# Tuning a minibinder against a REP-associated tyrosine transposase

The target is a REP-associated tyrosine transposase from the Terrabacteria group, or possibly one domain of it. Its site is a mostly helical surface, which a 66-residue minibinder meets mainly through its second helix.

Target sequence: MGRKRRNWQPGVAYHVTCRGNQRANLYKDDHDYEVFLQLLNLANEKYPYNLYAFCLMPNHYHLLLSTDDTPLSKVMARINKGFANFFNTRYGVSGHVFEKRFYSSPVTEGYGLAYVSRYIHHNPVTAHLTNDPADYAWSSYPQYLSAEERKRSTCPVKIARVLTAFTGKAAEKRQQYQRFVESTKFGG

Starting binder: SEAEREKRLLRRIMRRLARLSKKFEREAARFPPGSREAEALKAKARRSMDLMVTAQQKLWDVIDDE

The predicted pose of the binder on its target:
Amino acid sequence: MGRKRRNWQPGVAYHVTCRGNQRANLYKDDHDYEVFLQLLNLANEKYPYNLYAFCLMPNHYHLLLSTDDTPLSKVMARINKGFANFFNTRYGVSGHVFEKRFYSSPVTEGYGLAYVSRYIHHNPVTAHLTNDPADYAWSSYPQYLSAEERKRSTCPVKIARVLTAFTGKAAEKRQQYQRFVESTKFGG
Amino acid sequence: SEAEREKRLLRRIMRRLARLSKKFEREAARFPPGSREAEALKAKARRSMDLMVTAQQKLWDVIDDE
Repeated sequence: MGRKRRNWQPGVAYHVTCRGNQRANLYKDDHDYEVFLQLLNLANEKYPYNLYAFCLMPNHYHLLLSTDDTPLSKVMARINKGFANFFNTRYGVSGHVFEKRFYSSPVTEGYGLAYVSRYIHHNPVTAHLTNDPADYAWSSYPQYLSAEERKRSTCPVKIARVLTAFTGKAAEKRQQYQRFVESTKFGG
Repeated sequence: SEAEREKRLLRRIMRRLARLSKKFEREAARFPPGSREAEALKAKARRSMDLMVTAQQKLWDVIDDE
């Protein structure tokens, strides 16, 4: 009985999760995080895709992305093979860096994108890596809060599609998004 | 073939850059953490690995074009 093929629909946003093999850390220092972000950008140059959000956790990562022309699995393979080769080279090891399969789930427009991006950006708080999602260096959340951060990033994200769930001018939408993501900071 | 020569060259470049990065990391470890000397050597190690990643991407492009 064969494995069910993964379906990919052009333009549909997907929440992608990928984990280190046997729950091992993917990132041992800041340089490892930075190389992964570089590889996201380099994969995008080769196989264009739209990146809406990311969060790099010590032993796994989350992406929210869509691709129009390249199958999702091909984009993910390019990213993961690039990082695995870097990791194995840097640390002088061999073997599988990632679990065999990445997880992907399609995301509905509007509030679906808002909820999934909130989950991604809030993950460092849930995992007790920070008290404030804005302070986590390895997520796209600062880019939602500041145009300067988005322009400076080596791995810029496209925020507009997520922000369609909110109303008003661009700054008002970003403020609404910030309150939406950070609402779990208000106890009781 | 031309593609095979380019692949061999890129693999050689990648190996050299990886070894150079490890050399800089070892040299940096001989200085106090956070020192100007240690940080300059770590920056060289980082640049070497960044260039290795670039060469790796070019290698995959050659393979994909075959």

All structures and changes in binding described here are computed predictions, unconfirmed by experiment. Each variant mutates the running best, initially the starting binder, and is compared with it.

## Met52→Val

Problem: The binder's Met52 rests against the target's Phe86 and Thr89. What does a shorter, branched side chain do?

Solution: The variant is about level in silico and is not kept. Val52 only grazes Thr89, which suggests that methionine's contacts contribute little.

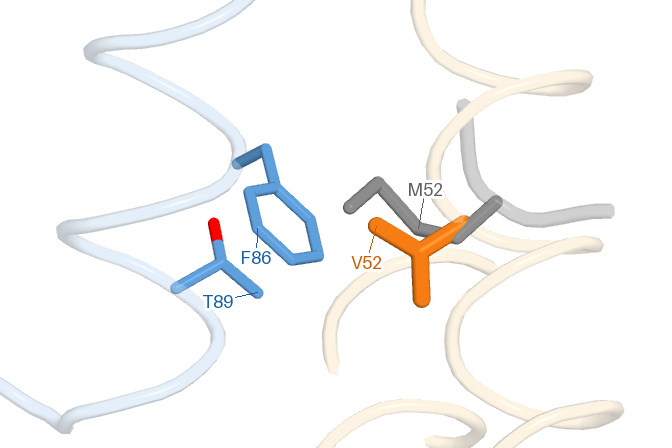
Met52→Val near the target's Phe86 and Thr89, with the old side chain gray, the new one orange and target residues blue. The close-ups each come from a single predicted structure, whose polar contacts are dashed; the discussion ignores those that don't recur across predictions.

## Asp50→Ala/Gln56→Tyr

Problem: Binder Asp50 hydrogen-bonds to target His31, while binder Gln56 lies against the target's Gly82 and Asn85 and bonds to the glycine's backbone. How do alanine and tyrosine compare?

Solution: The pair roughly ties in silico, so the running best stands. Ala50 makes a backbone hydrogen bond with target Gln38, and Tyr56 covers target Lys81, Gly82 and Asn85. New contacts may offset the lost bonds.

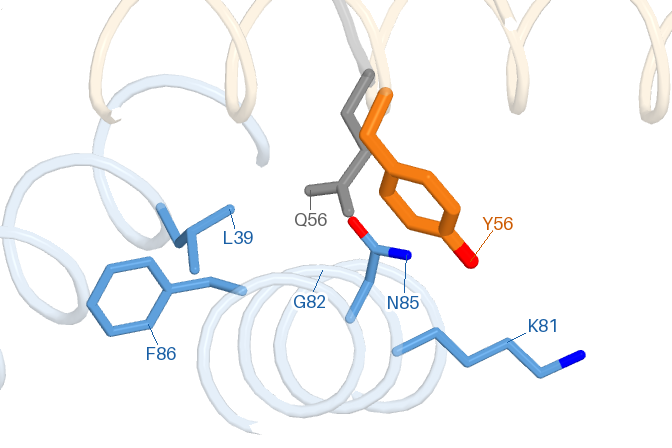
Gln56→Tyr beside the target's Lys81, Gly82 and Asn85.

## Met52→Trp

Problem: What if binder Met52, next to the target's Phe86 and Thr89, becomes a large aromatic residue?

Solution: This variant outperforms by a wide margin in silico and becomes the running best. Trp52 keeps both neighbors and reaches target Asn85, although binder Met49 loses touch with target Arg90. The broad ring probably buries surface that methionine and valine leave exposed.

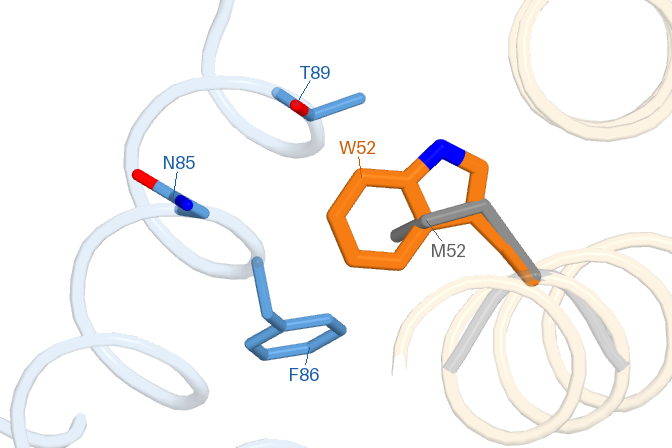
Met52→Trp with the target's Asn85, Phe86 and Thr89.

## Arg46→Ala

Problem: Binder Arg46 leans on target His31. What follows from trimming it to alanine?

Solution: The variant underperforms in silico and is dropped. Ala46 still touches His31 and adds a backbone hydrogen bond to it, while binder Glu25 pairs with target Arg90. These contacts do not explain the decline; arginine's length or charge may matter.

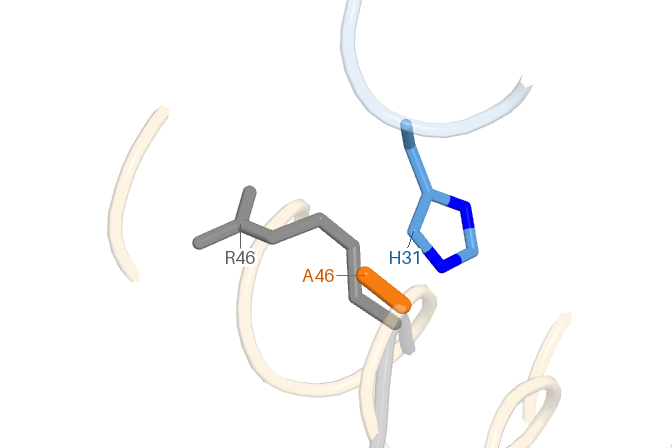
Arg46→Ala next to the target's His31.

## Gln57→Met

Problem: Binder Gln57 contacts the target's Leu39 and Leu42 and hydrogen-bonds to its Arg78 through both side chain and backbone. How does nonpolar methionine fare?

Solution: It underperforms in silico and is set aside. Met57 retains the leucines and the backbone bond, and lies against Arg78. However, binder Trp60 loses contact with Arg78, and binder Asp64 loses its bond to target Tyr47. A long nonpolar group here may unsettle the neighboring contacts.

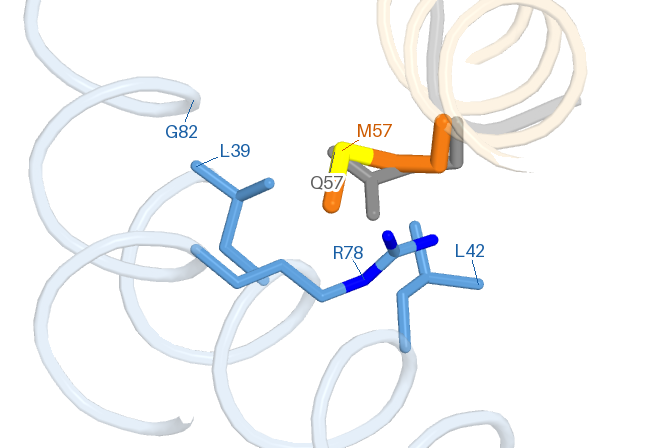
Gln57→Met among the target's Leu39, Leu42 and Arg78.

## Met49→Phe/Asp64→Ser

Problem: Binder Met49 touches target Phe86 and Thr89. Binder Asp64 hydrogen-bonds to target Tyr47 and forms a salt bridge with target Arg78. What happens when both change?

Solution: The variant underperforms heavily in silico and is discarded. Phe49 adds the target's His31 and Arg90, but Ser64 has no lasting partner, and binder Val53 leaves Phe86. Losing the acid is a plausible cause, though either mutation could contribute.

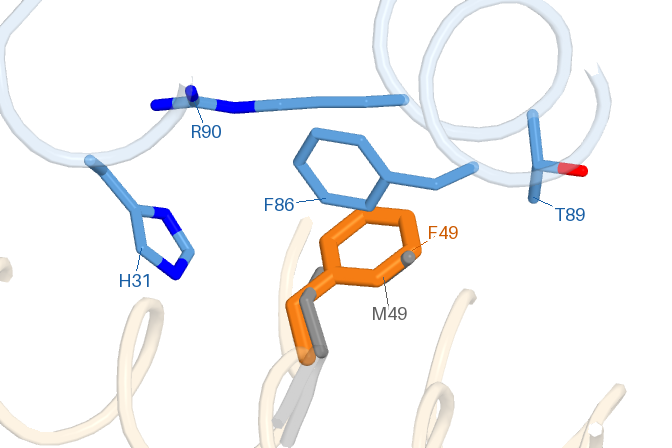
Met49→Phe with the target's His31, Phe86, Thr89 and Arg90.

## Ala18→Asn

Problem: Ala18, on the binder's first helix, just brushes target Thr89. What does a larger, polar residue bring?

Solution: In silico the variant underperforms, and alanine stays. Asn18 sits more firmly against Thr89, so lost contact is not the explanation. Asparagine's weaker tendency to form helices may be a factor.

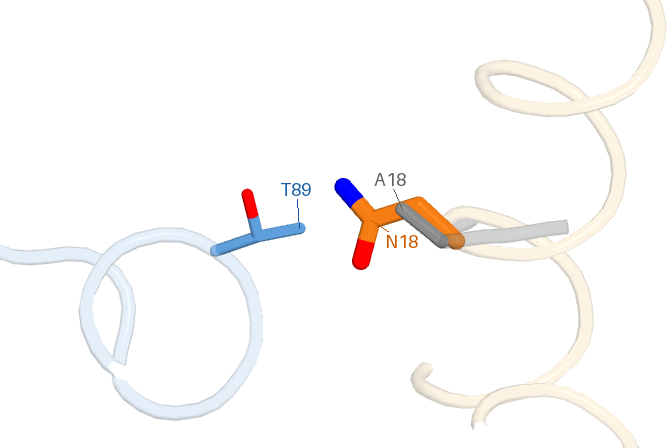
Ala18→Asn beside the target's Thr89.

## Asp64→Asn

Problem: Binder Asp64 bonds to the target's Tyr47 and Arg78. How does its neutral counterpart compare?

Solution: Asparagine underperforms in silico and is not adopted. Asn64 makes only faint contact with either residue. Since the shape hardly changes, the negative charge is probably what matters, which also fits the variant carrying Ser64.

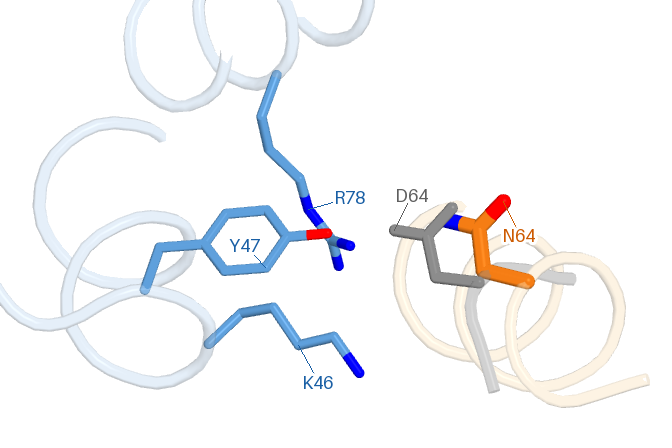
Asp64→Asn near the target's Lys46, Tyr47 and Arg78.

## Gln57→Leu

Problem: Binder Gln57 touches target Leu39 and Leu42 and bonds to target Arg78. What does leucine do in this mixed setting?

Solution: The running best stays, as the variant underperforms in silico. Leu57 touches the same residues without hydrogen bonding. Binder Asp64 loses target Tyr47 and Arg78, and binder Asp65 loses its salt bridge to target Lys46. As with methionine, nonpolar bulk seems to disturb polar contacts farther along the helix.

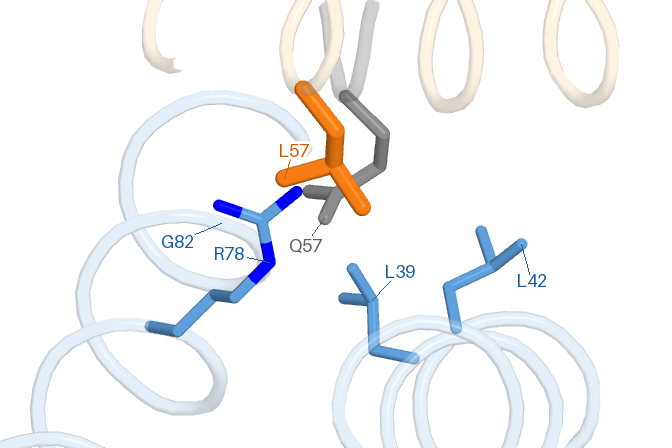
Gln57→Leu among the target's Leu39, Leu42 and Arg78.

## Glu25→Val/Gln57→Glu

Problem: Binder Glu25 skims target Arg90, and binder Gln57 spans the target's Leu39, Leu42 and Arg78. What comes of removing one acid and introducing another?

Solution: The pair underperforms badly in silico and is dropped. Val25 makes no stable target contact. Glu57 keeps Leu42 and forms a salt bridge with Arg78, but binder Val53 loses target Leu39 and Phe86. A charge beside the leucines may disrupt packing, although the mutations' effects cannot be separated.

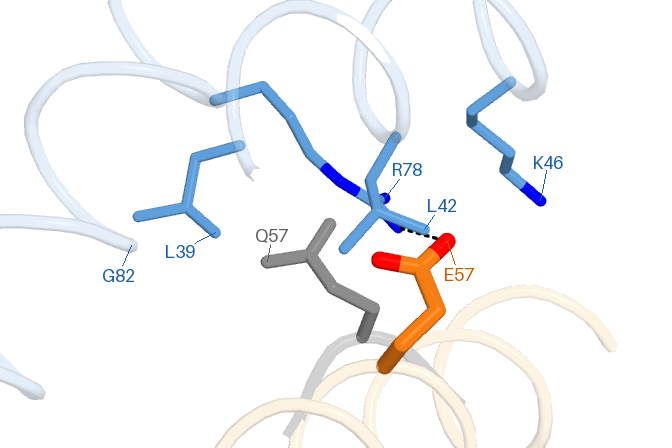
Gln57→Glu with the target's Leu39, Leu42 and Arg78.

## Val53→Ile/Asp61→Asn

Problem: Binder Val53 nestles against target Leu39 and Phe86, while binder Asp61 forms salt bridges with target Lys46 and Arg78. How do these conservative mutations fare?

Solution: Together they underperform by a large margin in silico, and neither is kept. Ile53 adds target Val35, while Asn61 holds only a hydrogen bond to Arg78. Crowding at 53, lost charge at 61, or both could be responsible.

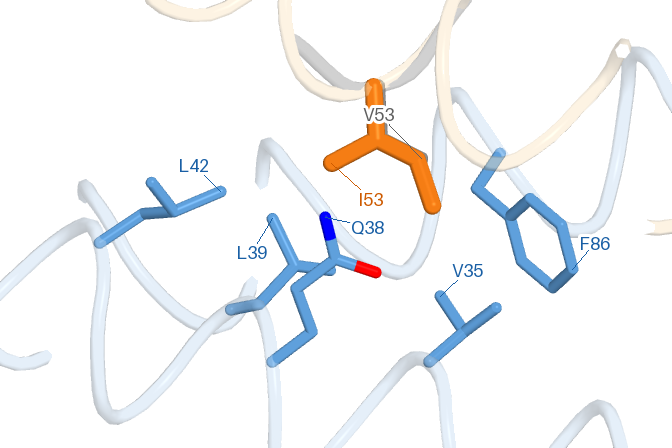
Val53→Ile near the target's Val35, Leu39 and Phe86.

## Val53→Tyr

Problem: What happens when binder Val53, against the target's Leu39 and Phe86, becomes tyrosine?

Solution: The variant underperforms sharply in silico and is discarded. The model cannot place the binder reliably, so no new contacts can be described. The ring is probably too large for the space, consistent with the variant carrying Ile53.

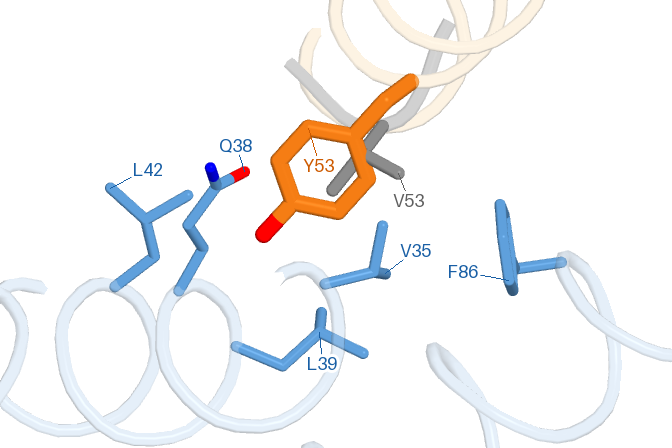
Val53→Tyr with the target's Val35, Gln38, Leu39, Leu42 and Phe86.

## Gln57→Ser

Problem: Binder Gln57 reaches the target's Leu39, Leu42 and Arg78. What does a short polar side chain do instead?

Solution: Serine strongly outperforms glutamine in silico, giving a new running best. Ser57 touches only Leu42, and binder Asp61 loses its salt bridge to target Lys46. In exchange, the binder's Val53 meets target Gln38, its Thr54 hydrogen-bonds to that residue, and its Gln56 bonds to target Asn85.

A small residue probably lets the helix seat better, which methionine, leucine and glutamate would not allow. Glutamine's bonds to Arg78 appear dispensable.

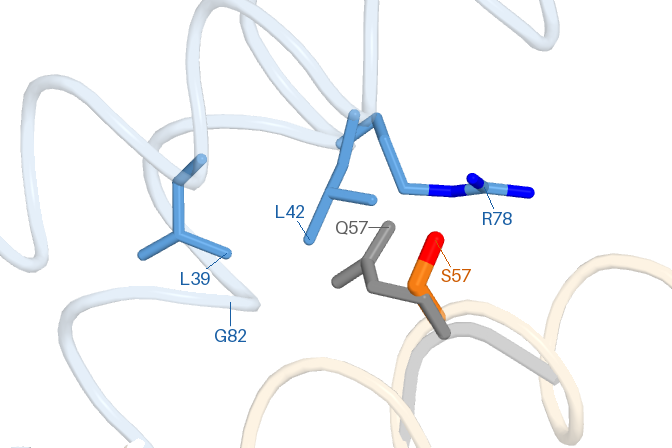
Gln57→Ser near the target's Leu39, Leu42 and Arg78.

## Val53→Leu/Asp61→Ser

Problem: Binder Val53 now contacts target Gln38, Leu39 and Phe86. Binder Asp61 touches target Lys46 and pairs with target Arg78. How do leucine and serine compare?

Solution: This variant underperforms severely in silico and is not kept. Leu53 trades Phe86 for target Val35 and Leu42, and Ser61 has no persistent partner. Binder Thr54 loses its bond to Gln38, and binder Gln56 its bond to target Gly82. Bulk at 53 may again shift the helix, but Ser61 could share the blame.

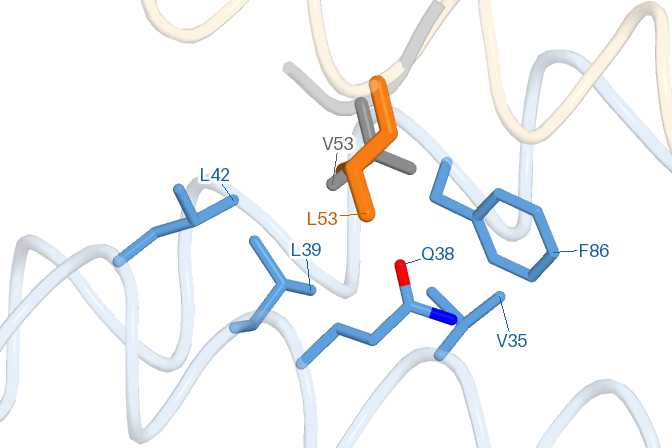
Val53→Leu among the target's Val35, Gln38, Leu39, Leu42 and Phe86.

## Trp60→Phe/Asp61→Asn

Problem: Binder Trp60 covers the target's Arg78, Lys81, Gly82 and Asn85. Binder Asp61 touches target Lys46 and forms a salt bridge with Arg78. What do a smaller ring and a neutral amide do?

Solution: The pair outperforms in silico and becomes the running best. Phe60 gives up only Asn85, while Asn61 stays against Lys46 and hydrogen-bonds to Arg78. The smaller ring may fit more snugly, but neither mutation can be credited alone. Asn61 is tolerated here, which points suspicion at Ile53 in the earlier pairing, albeit on a different background.

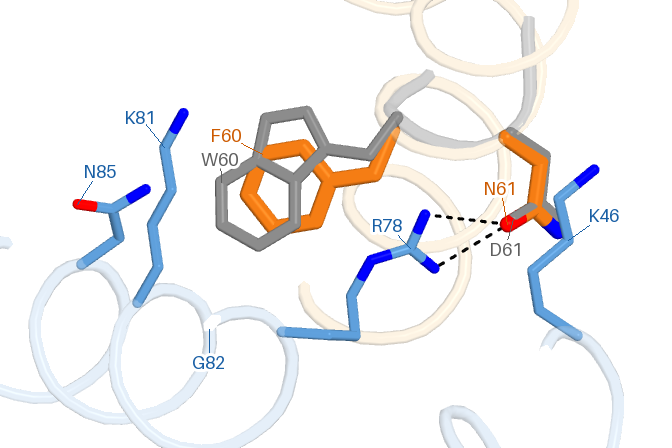
Trp60→Phe/Asp61→Asn with the target's Lys46, Arg78, Lys81, Gly82 and Asn85.

## Ala18→Gly/Gln56→Lys

Problem: Binder Ala18 lightly touches target Thr89, and binder Gln56 hydrogen-bonds to the target's Asn85 and Gly82 backbone. What follows from glycine and lysine?

Solution: In silico the variant underperforms by far, so both are dropped. Gly18 has no regular target contact, and Lys56 merely rests against Asn85. Glycine may loosen the first helix, and lysine brings positive charge to an already basic surface; their shares are unresolved.

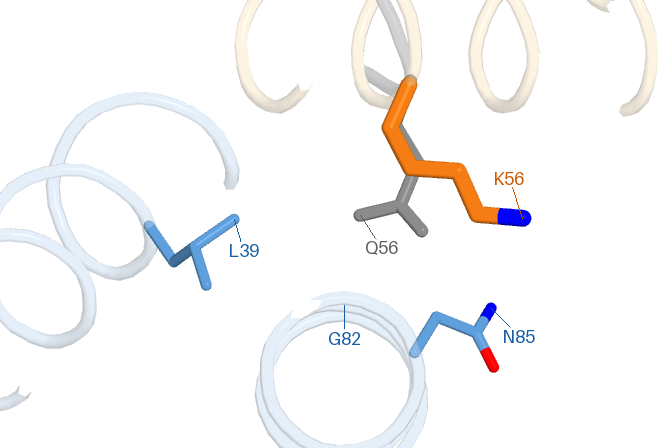
Gln56→Lys near the target's Gly82 and Asn85.

## Trp52→Tyr

Problem: Binder Trp52 lies across the target's Asn85, Phe86 and Thr89. How does another aromatic residue compare?

Solution: Tyrosine performs about equally in silico, and tryptophan stays. Tyr52 loses Phe86 but touches Thr89 and hydrogen-bonds to it and to Asn85. Polar bonds seem to make up for the smaller ring.

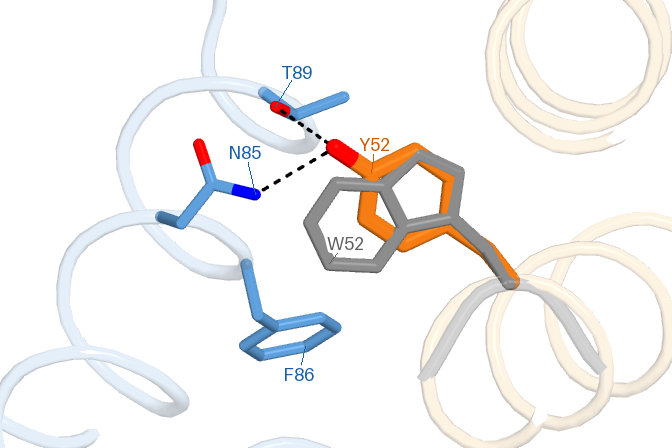
Trp52→Tyr with the target's Asn85, Phe86 and Thr89.

## The final design

The overall best carries Met52→Trp/Gln57→Ser/Trp60→Phe/Asp61→Asn. It far outperforms the starting binder in silico, and its interface is predicted with confidence.

Final binder: SEAEREKRLLRRIMRRLARLSKKFEREAARFPPGSREAEALKAKARRSMDLWVTAQSKLFNVIDDE

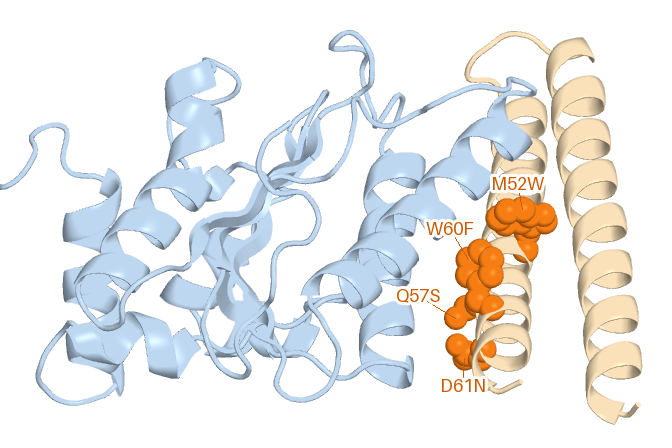
The final complex, with the target pale blue, the binder pale orange and side chains that differ from the start as orange spheres.

## What this target wants from a binder

The predictions favor a helix with a large aromatic residue, tryptophan or tyrosine, at binder position 52, near the target's Asn85 and Thr89. They favor compact side chains facing the target's leucines: valine at 53 against Leu39 and Phe86, and serine at 57 against Leu42. Binder Thr54 and Gln56 then hydrogen-bond to the target, the former to Gln38 and the latter to Gly82 and Asn85.

Near the target's basic Lys46, Arg78 and Lys81, the predictions favor binder Phe60 and Asn61 as a pair, plus an acid at 64 to engage target Tyr47 and Arg78. Elsewhere in the binder, they support keeping Arg46 and Ala18.

They argue against long nonpolar residues at 57, neutralizing 64 and enlarging 53, though only tyrosine is tested alone at 53. Extra contact at a mutated position does not guarantee stronger predicted binding, since it can cost the neighboring residues theirs.